# Fitting a nanobody to a Colwelliaceae monooxygenase

How can a binder cover oily side chains while accommodating the charges among them? That is the problem posed by this site on the antibiotic biosynthesis monooxygenase from Colwelliaceae, where helical and strand residues present isoleucine and methionine alongside arginine and lysine.

Target sequence: MKSALLSIVLLLVTTYVQATPTNNKQVRESMKFGMQAVLIAAEGKGDELANFMLEASETVSKMDGCILYLVQQSLIDNSKVLVTELWDNKESHAASLTNEAVRAIIMKAKPIIIGMDHNPAKYIGGHGI

Starting nanobody: QVQLVESGGGLVQAGDSLRLSCAASGRTLIIYEMGWFRQAPGKERERVASIEAILGDIDYADSVKGRFTISRDNAKRTLYLQMNTLKPEDTAVYYCAAEGFLDKTYWGQGTQVTVSS

This is the structural model for those sequences.
């Protein structure tokens, strides 16, 4: 009785450990979707644009699949606002662009945006997540 | 400040497919929207498809929905139009267009698409 119960517990622990991999770097990295965005503000509007994007980040950071959403402003050209994103998958990122609160903030920012670029990327690895 | 060069036009038969490309160069970061327009002989230029740069919203003319697909490759600064199930009424000169944030529209020279029955 006790030996049979101990054998069952050991099997469950072993199966549990084998069924919950703690790190599959290659699989996790191939599934993650990154986005590097550059937004260019009208003259004298860099801080305002950065604040709009930071406001958007408050909604986006709570959405399913958002791993990272960073807003940075260039020290060389303060009209450039840089947004670095990482998502569980491309579909989660696409859903963020359909969110009504996010869209409302972007529509408020649109009059002061005079340039933009989006660079989709696969996640390779690194520090900070 | 922005230059657009179309390619991929030609003569095809009804039911065939073509892929148009539009290479953008110059100050492409000022582009707010890109699209494809067409002009058939004796007709006004009409919008075929467009893609908005900030939110990525896509719009199609009713006559091409389900047959044509607009896409872009930001790394190559290239806009595409995949045209499937072509019909004789799709015969036109196809133009790439870019609308800038500063209310200026840039046009390519156009590429001829001819669909024979």
């Amino acid at each position: 009785m006790k030996s049979a119960l101990l054998s069952i517990v050991l099997l469950l622990v072993t199966t549990y450990v084998q069924a919950t991999p703690t790190n599959n770097k290659q699989v996790r990295e191939s599934m993650k979707f990154g986005m590097q965005a550059v937004l260019i503000a009208a003259e004298g509007k860099g801080d305002e644009l950065a604040n709009f994007m930071l406001e958007a980040s408050e909604t986006v950071s709570k959405m399913d699949g958002c791993i990272l959403y960073l807003v940075q402003q260039s020290l060389i050209d303060n009209s450039k606002v840089l947004v670095t994103e990482l998502w569980d998958n491309k579909e989660s990122h696409a859903a963020s662009l359909t969110n009504e609160a996010v869209r409302a903030i972007i529509m408020k920012a649109k009059p002061i945006i005079i340039g933009m670029d989006h660079n989709p990327a696969k996640y390779i690895g690194g520090h900070g997540i | 400040q922005v230059q657009l060069v179309e390619s991929g036009g030609g003569l095809v038969q009804a039911g065939d497919s073509l892929r148009l490309s539009c290479a953008a160069s110059g100050r492409t970061l000022i582009i707010y929207e890109m699209g494809w327009f067409r002009q058939a002989p004796g007709k006004e230029r009409e919008r075929v498809a467009s893609i908005e740069a900030i939110l990525g919203d896509i719009d199609y003319a009713d006559s091409v929905k389900g047959r044509f697909t607009i896409s872009r490759d930001n790394a190559k600064r290239t806009l595409y139009l995949q045209m499937n199930t072509l019909k004789p009424e799709d015969t036109a000169v196809y133009y790439c267009a870019a609308e800038g944030f500063l209310d200026k529209t840039y046009w390519g020279q156009g590429t001829q698409v001819t669909v024979s029955s």

Structures and binding effects alike are predictions from scoring modelled interfaces, not measurements. Numbering runs sequentially along each chain, not by an antibody scheme. Every mutation is in the nanobody, and each design is compared with the parent sequence, the best so far.

## Design 1

Problem: What does L55G do in CDR2?

Solution: L55G is far inferior by the score. The parent's L55 rests against the target's helical R103 and I106, while the glycine variant cannot be placed reliably. Removing the side chain probably uncovers that hydrophobic surface.

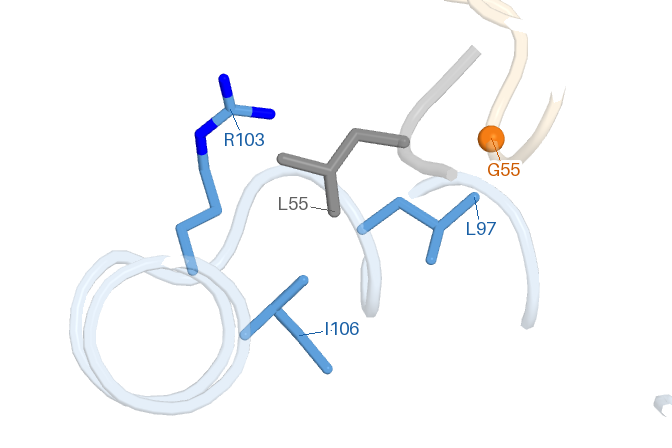
L55G overlaid on the parent's pose near target L97, R103 and I106, with the old side chain gray, the new orange and target residues blue. Dashes in these pictures mark polar contacts in a single prediction; the description keeps to bonds found in a majority of the models.

## Design 2

Problem: How does A53Y fare in CDR2?

Solution: A53Y is superior by the score and enters the parent sequence. Alanine only grazes target M116 and H118. Tyrosine lies against M116 and hydrogen-bonds to the H118 backbone, so its reach and polar tip plausibly help in this pose.

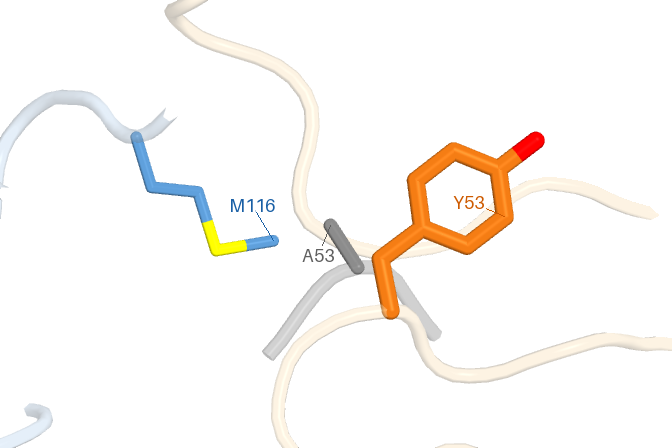
A53Y beside target M116.

## Design 3

Problem: What follows from F101S in CDR3?

Solution: By the score, F101S is inferior. The phenylalanine spans target I113, I114, G115 and M116, a loop residue and the adjoining strand. Small, polar serine presumably cannot cover this nonpolar stretch, and the variant's pose is uncertain.

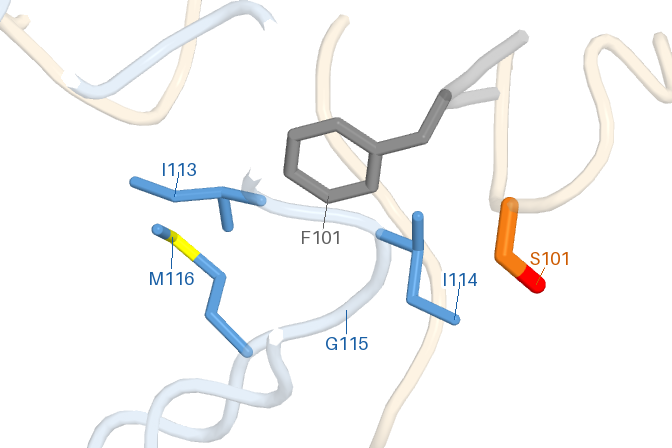
F101S with target I113, I114, G115 and M116.

## Design 4

Problem: What happens when CDR1 and CDR2 change together in L29F+L55G?

Solution: The pair is far inferior by the score, with no dependable pose. The parent's L29 touches target D117 and shares a backbone hydrogen bond with M116. Since L55G was already costly alone, L29F cannot be judged here.

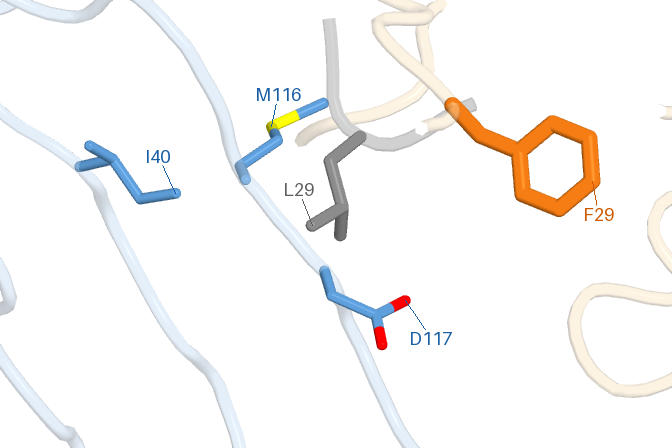
L29F overlaid on the parent's pose near target I40, M116 and D117.

## Design 5

Problem: What is the effect of Y32E in CDR1?

Solution: Y32E proves far inferior by the score. The tyrosine lies against target K110, and although glutamate could in principle pair with lysine, no credible pose emerges. The lysine's long hydrocarbon stem may favor a ring over an opposite charge.

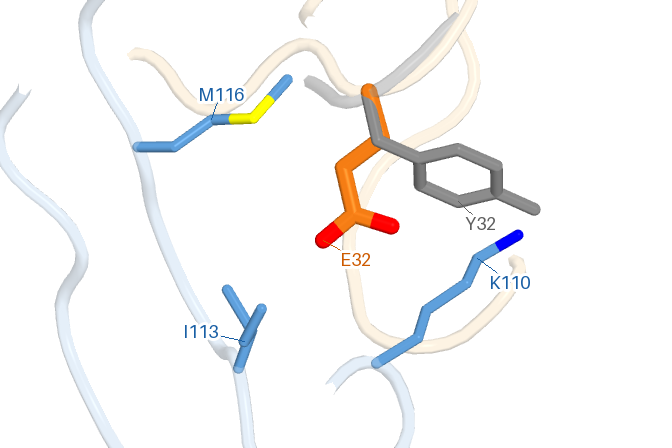
Y32E overlaid on the parent's pose near target K110, I113 and M116.

## Design 6

Problem: How does L29Y compare in CDR1?

Solution: L29Y is superior by the score and is carried forward. The backbone hydrogen bond with target M116 persists, while the side chain trades D117 for the strand residue I40. This hydrophobic contact appears to outweigh the loss of the salt bridge between framework R77 and target D117.

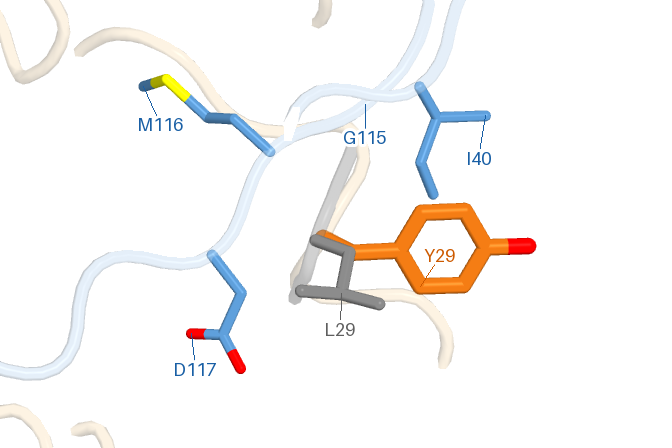
L29Y with target I40, G115, M116 and D117.

## Design 7

Problem: What does F101A+L102Y do in CDR3?

Solution: The score ranks this pair inferior. Of the four target residues under F101, alanine keeps only I114, adding a backbone hydrogen bond there. Y102 also meets I114, which leucine only brushed. The pose moves: the nanobody's E52 and I54 gain target K110 and I113 respectively, while Y32 leaves K110. Reduced strand coverage may contribute, but the mutations are not separated.

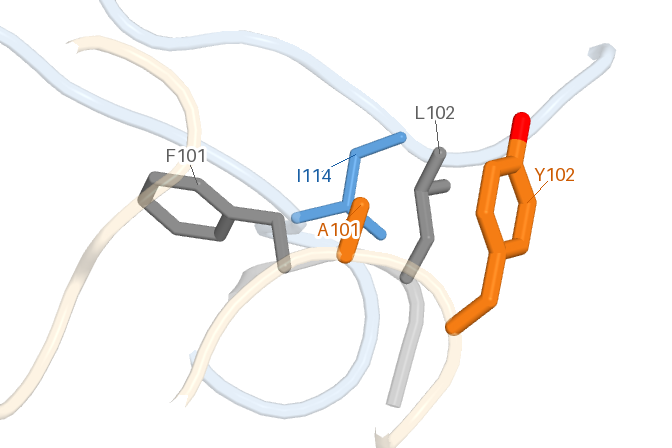
F101A+L102Y at target I114, with the old binder overlaid on the new pose.

## Design 8

Problem: What comes of moving a hydroxyl from CDR2 to CDR3 with Y53F+F101Y?

Solution: The result is inferior by the score. F53 keeps target M116 but lacks the hydrogen bond to H118, and Y101 keeps I113 through G115 but loses M116. In the shifted pose, the nanobody's E52 forms a salt bridge with target K110 as Y32 loses it. Either mutation could be responsible.

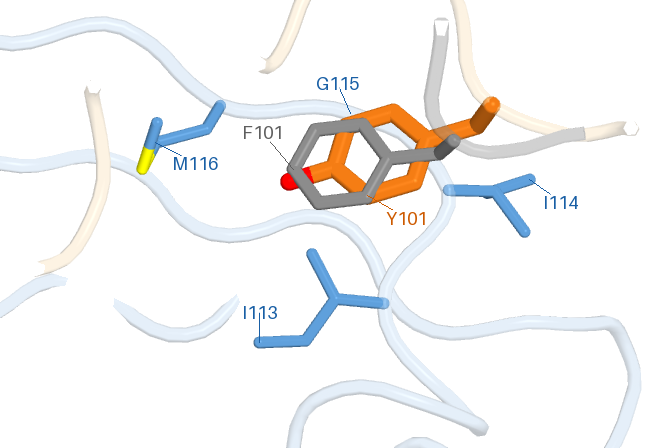
F101Y with target I113, I114, G115 and M116.

## Design 9

Problem: Does I30L matter in CDR1?

Solution: I30L is about level by the score and is not kept. Isoleucine skims target I114 and G115, and leucine skims only I114. The pose shifts and framework R77 regains its salt bridge with target D117, without evident benefit. Position 30 seems peripheral.

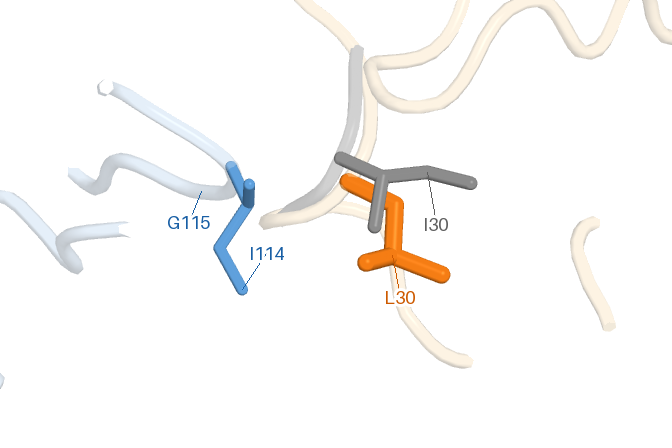
I30L near target I114 and G115.

## Design 10

Problem: What does L55F do in CDR2?

Solution: By the score L55F is superior, and it joins the parent sequence. Phenylalanine retains target R103 and I106 and reaches M107, so broader coverage of the helix is the likely gain. As the pose adjusts, the nanobody's L102 settles against target I114 and Y53 draws away from M116.

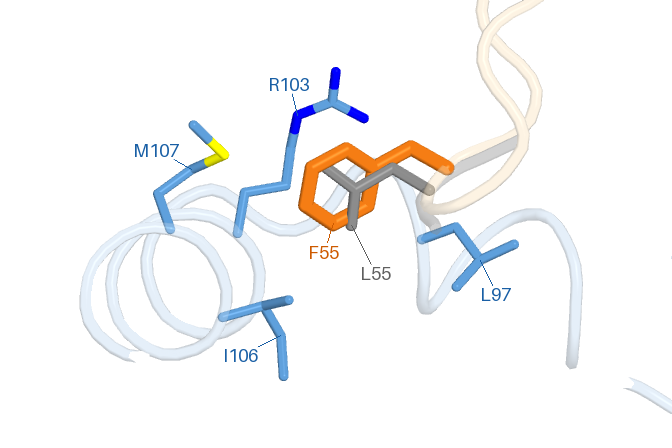
L55F with target L97, R103, I106 and M107.

## Design 11

Problem: How does I54P fare in CDR2?

Solution: I54P is far inferior by the score, and its placement is unreliable. Isoleucine links the target's helical K110 with the strand's M116. Proline has less reach and constrains the backbone, which may distort the loop.

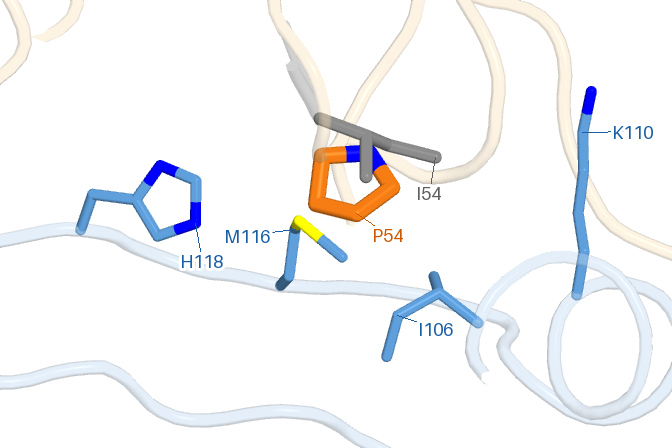
I54P with target I106, K110, M116 and H118.

## Design 12

Problem: What does L102Y do on its own in CDR3?

Solution: L102Y comes out inferior by the score. Both side chains contact target I114, but the nanobody's Y32 loses K110, as in design 7. The larger ring may disturb the neighboring fit.

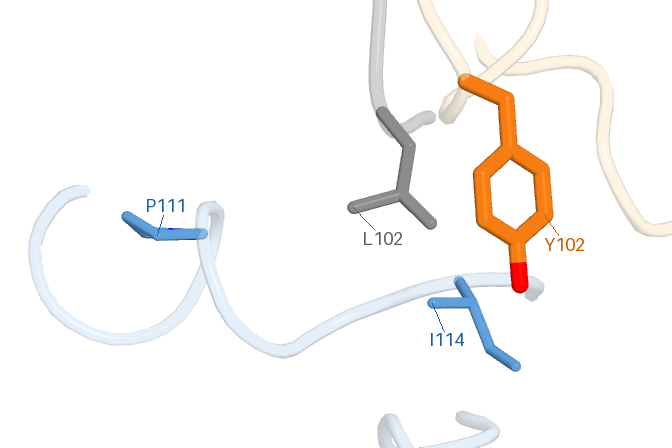
L102Y near target P111 and I114.

## Design 13

Problem: What follows from Y32G+Y53V, in CDR1 and CDR2?

Solution: This combination is far inferior by the score and yields no trustworthy pose. In the parent, Y32 covers target K110, while Y53 now only grazes M116 and H118. That makes Y32G the likelier cause, though neither mutation is tested alone.

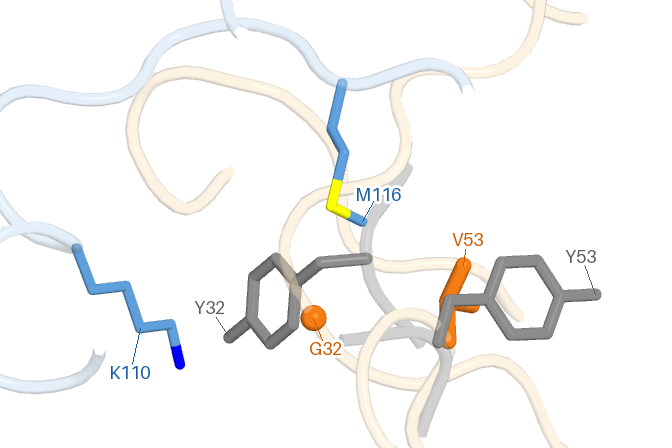
Y32G+Y53V overlaid on the parent's pose near target K110 and M116.

## Design 14

Problem: What is the effect of I54V in CDR2?

Solution: I54V is inferior by the score. Valine, one carbon smaller, keeps target M116 but loses K110, and the pose shifts. Isoleucine probably fills the space between helix and strand more fully.

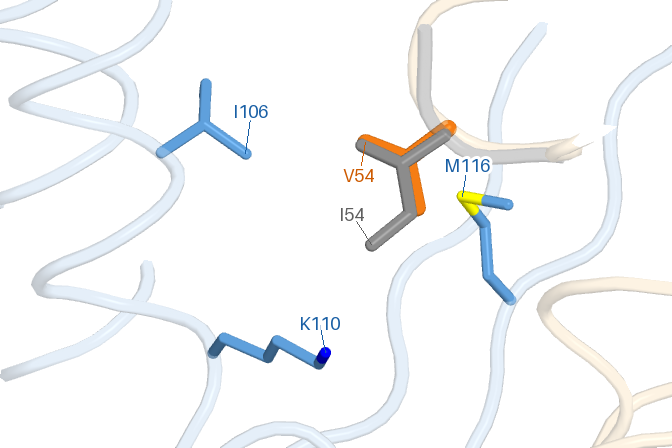
I54V with target I106, K110 and M116.

## Design 15

Problem: How does F55G compare in CDR2?

Solution: The score puts F55G far inferior to the parent sequence. Glycine gives up the side chain covering target R103, I106 and M107, and the pose becomes uncertain. As in design 1, the helix appears to need hydrophobic bulk opposite it.

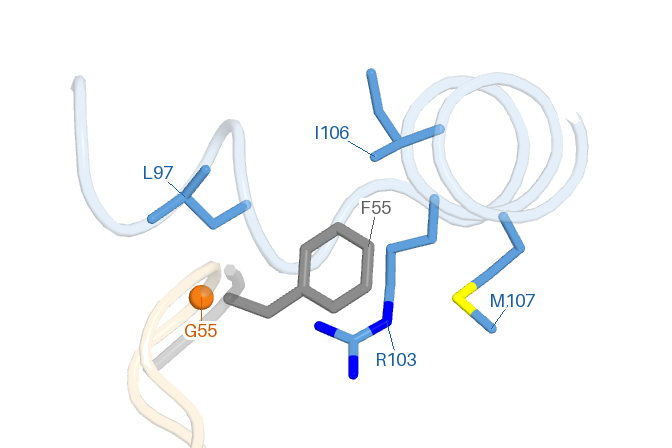
F55G overlaid on the parent's pose near target L97, R103, I106 and M107.

## Design 16

Problem: What happens with Y53W+F55G in CDR2?

Solution: The pair is far inferior by the score, without a reliable pose. Tryptophan enlarges a residue that only skims target M116 and H118, and does not make up for the missing ring at 55. F55G alone does similar damage, so the effect of Y53W is unknown.

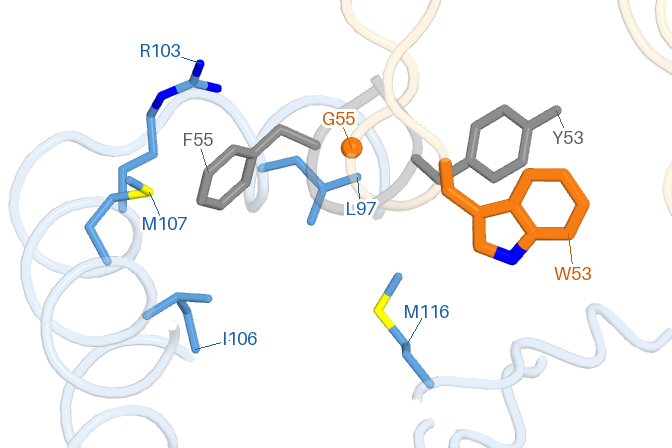
Y53W+F55G overlaid on the parent's pose near target L97, R103, I106, M107 and M116.

## Design 17

Problem: What does Y53A+L102V do, across CDR2 and CDR3?

Solution: The pair is superior by the score and becomes the parent sequence. Position 53 returns to alanine, brushing target M116 and H118 as tyrosine did, and valine keeps leucine's contact with I114. The contacts do not explain the gain, and neither mutation can be credited alone.

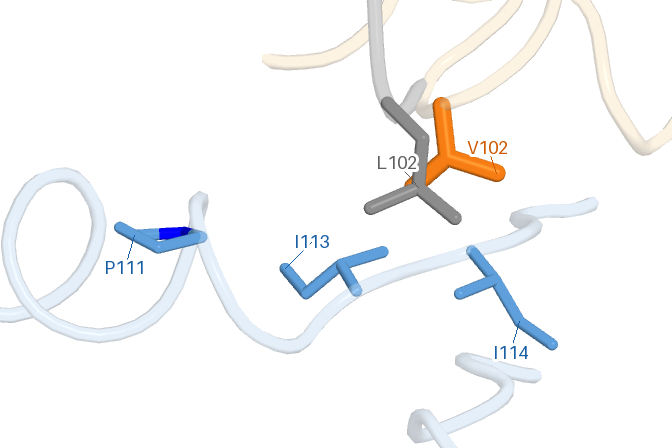
L102V with target P111, I113 and I114.

## Design 18

Problem: How does D57T fare in CDR2?

Solution: D57T is inferior by the score. Aspartate forms a salt bridge with target R103, which neutral threonine scarcely reaches. The lost charge pairing probably accounts for the drop.

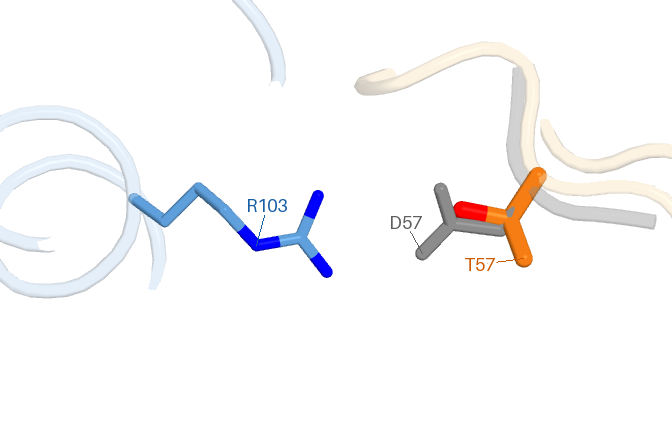
D57T beside target R103.

## What this target wants

Design 17 is the best overall, far superior to the start by the score, with a confidently predicted interface. Its net mutations are L29Y+L55F+L102V.

Final nanobody: QVQLVESGGGLVQAGDSLRLSCAASGRTYIIYEMGWFRQAPGKERERVASIEAIFGDIDYADSVKGRFTISRDNAKRTLYLQMNTLKPEDTAVYYCAAEGFVDKTYWGQGTQVTVSS

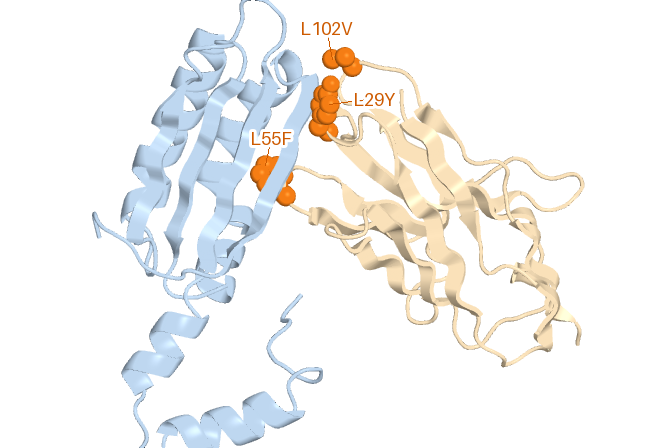
The final complex, with the target pale blue, the binder pale orange and side chains that differ from the start as orange spheres.

On the target's helical side, the predictions favor a large hydrophobic residue at nanobody position 55, ideally phenylalanine, over R103, I106 and M107. They also favor D57 paired with target R103, and the ring of Y32 against target K110.

On the strand side, they favor F101 across target I113 through M116, and Y29 against target I40 with its backbone bonded to M116. Isoleucine is preferred at 54, where it contacts only target M116 in the final model. At 102, a modest aliphatic side chain suits target I114. Position 30 tolerates leucine, and the value of tyrosine at 53 seems to depend on the surrounding sequence.

The predictions argue against glycine at 55, proline or valine at 54, glutamate at 32, serine at 101, tyrosine at 102 and removing the charge at 57. They favor broad hydrophobic coverage of helix and strand, supported by one well-placed salt bridge.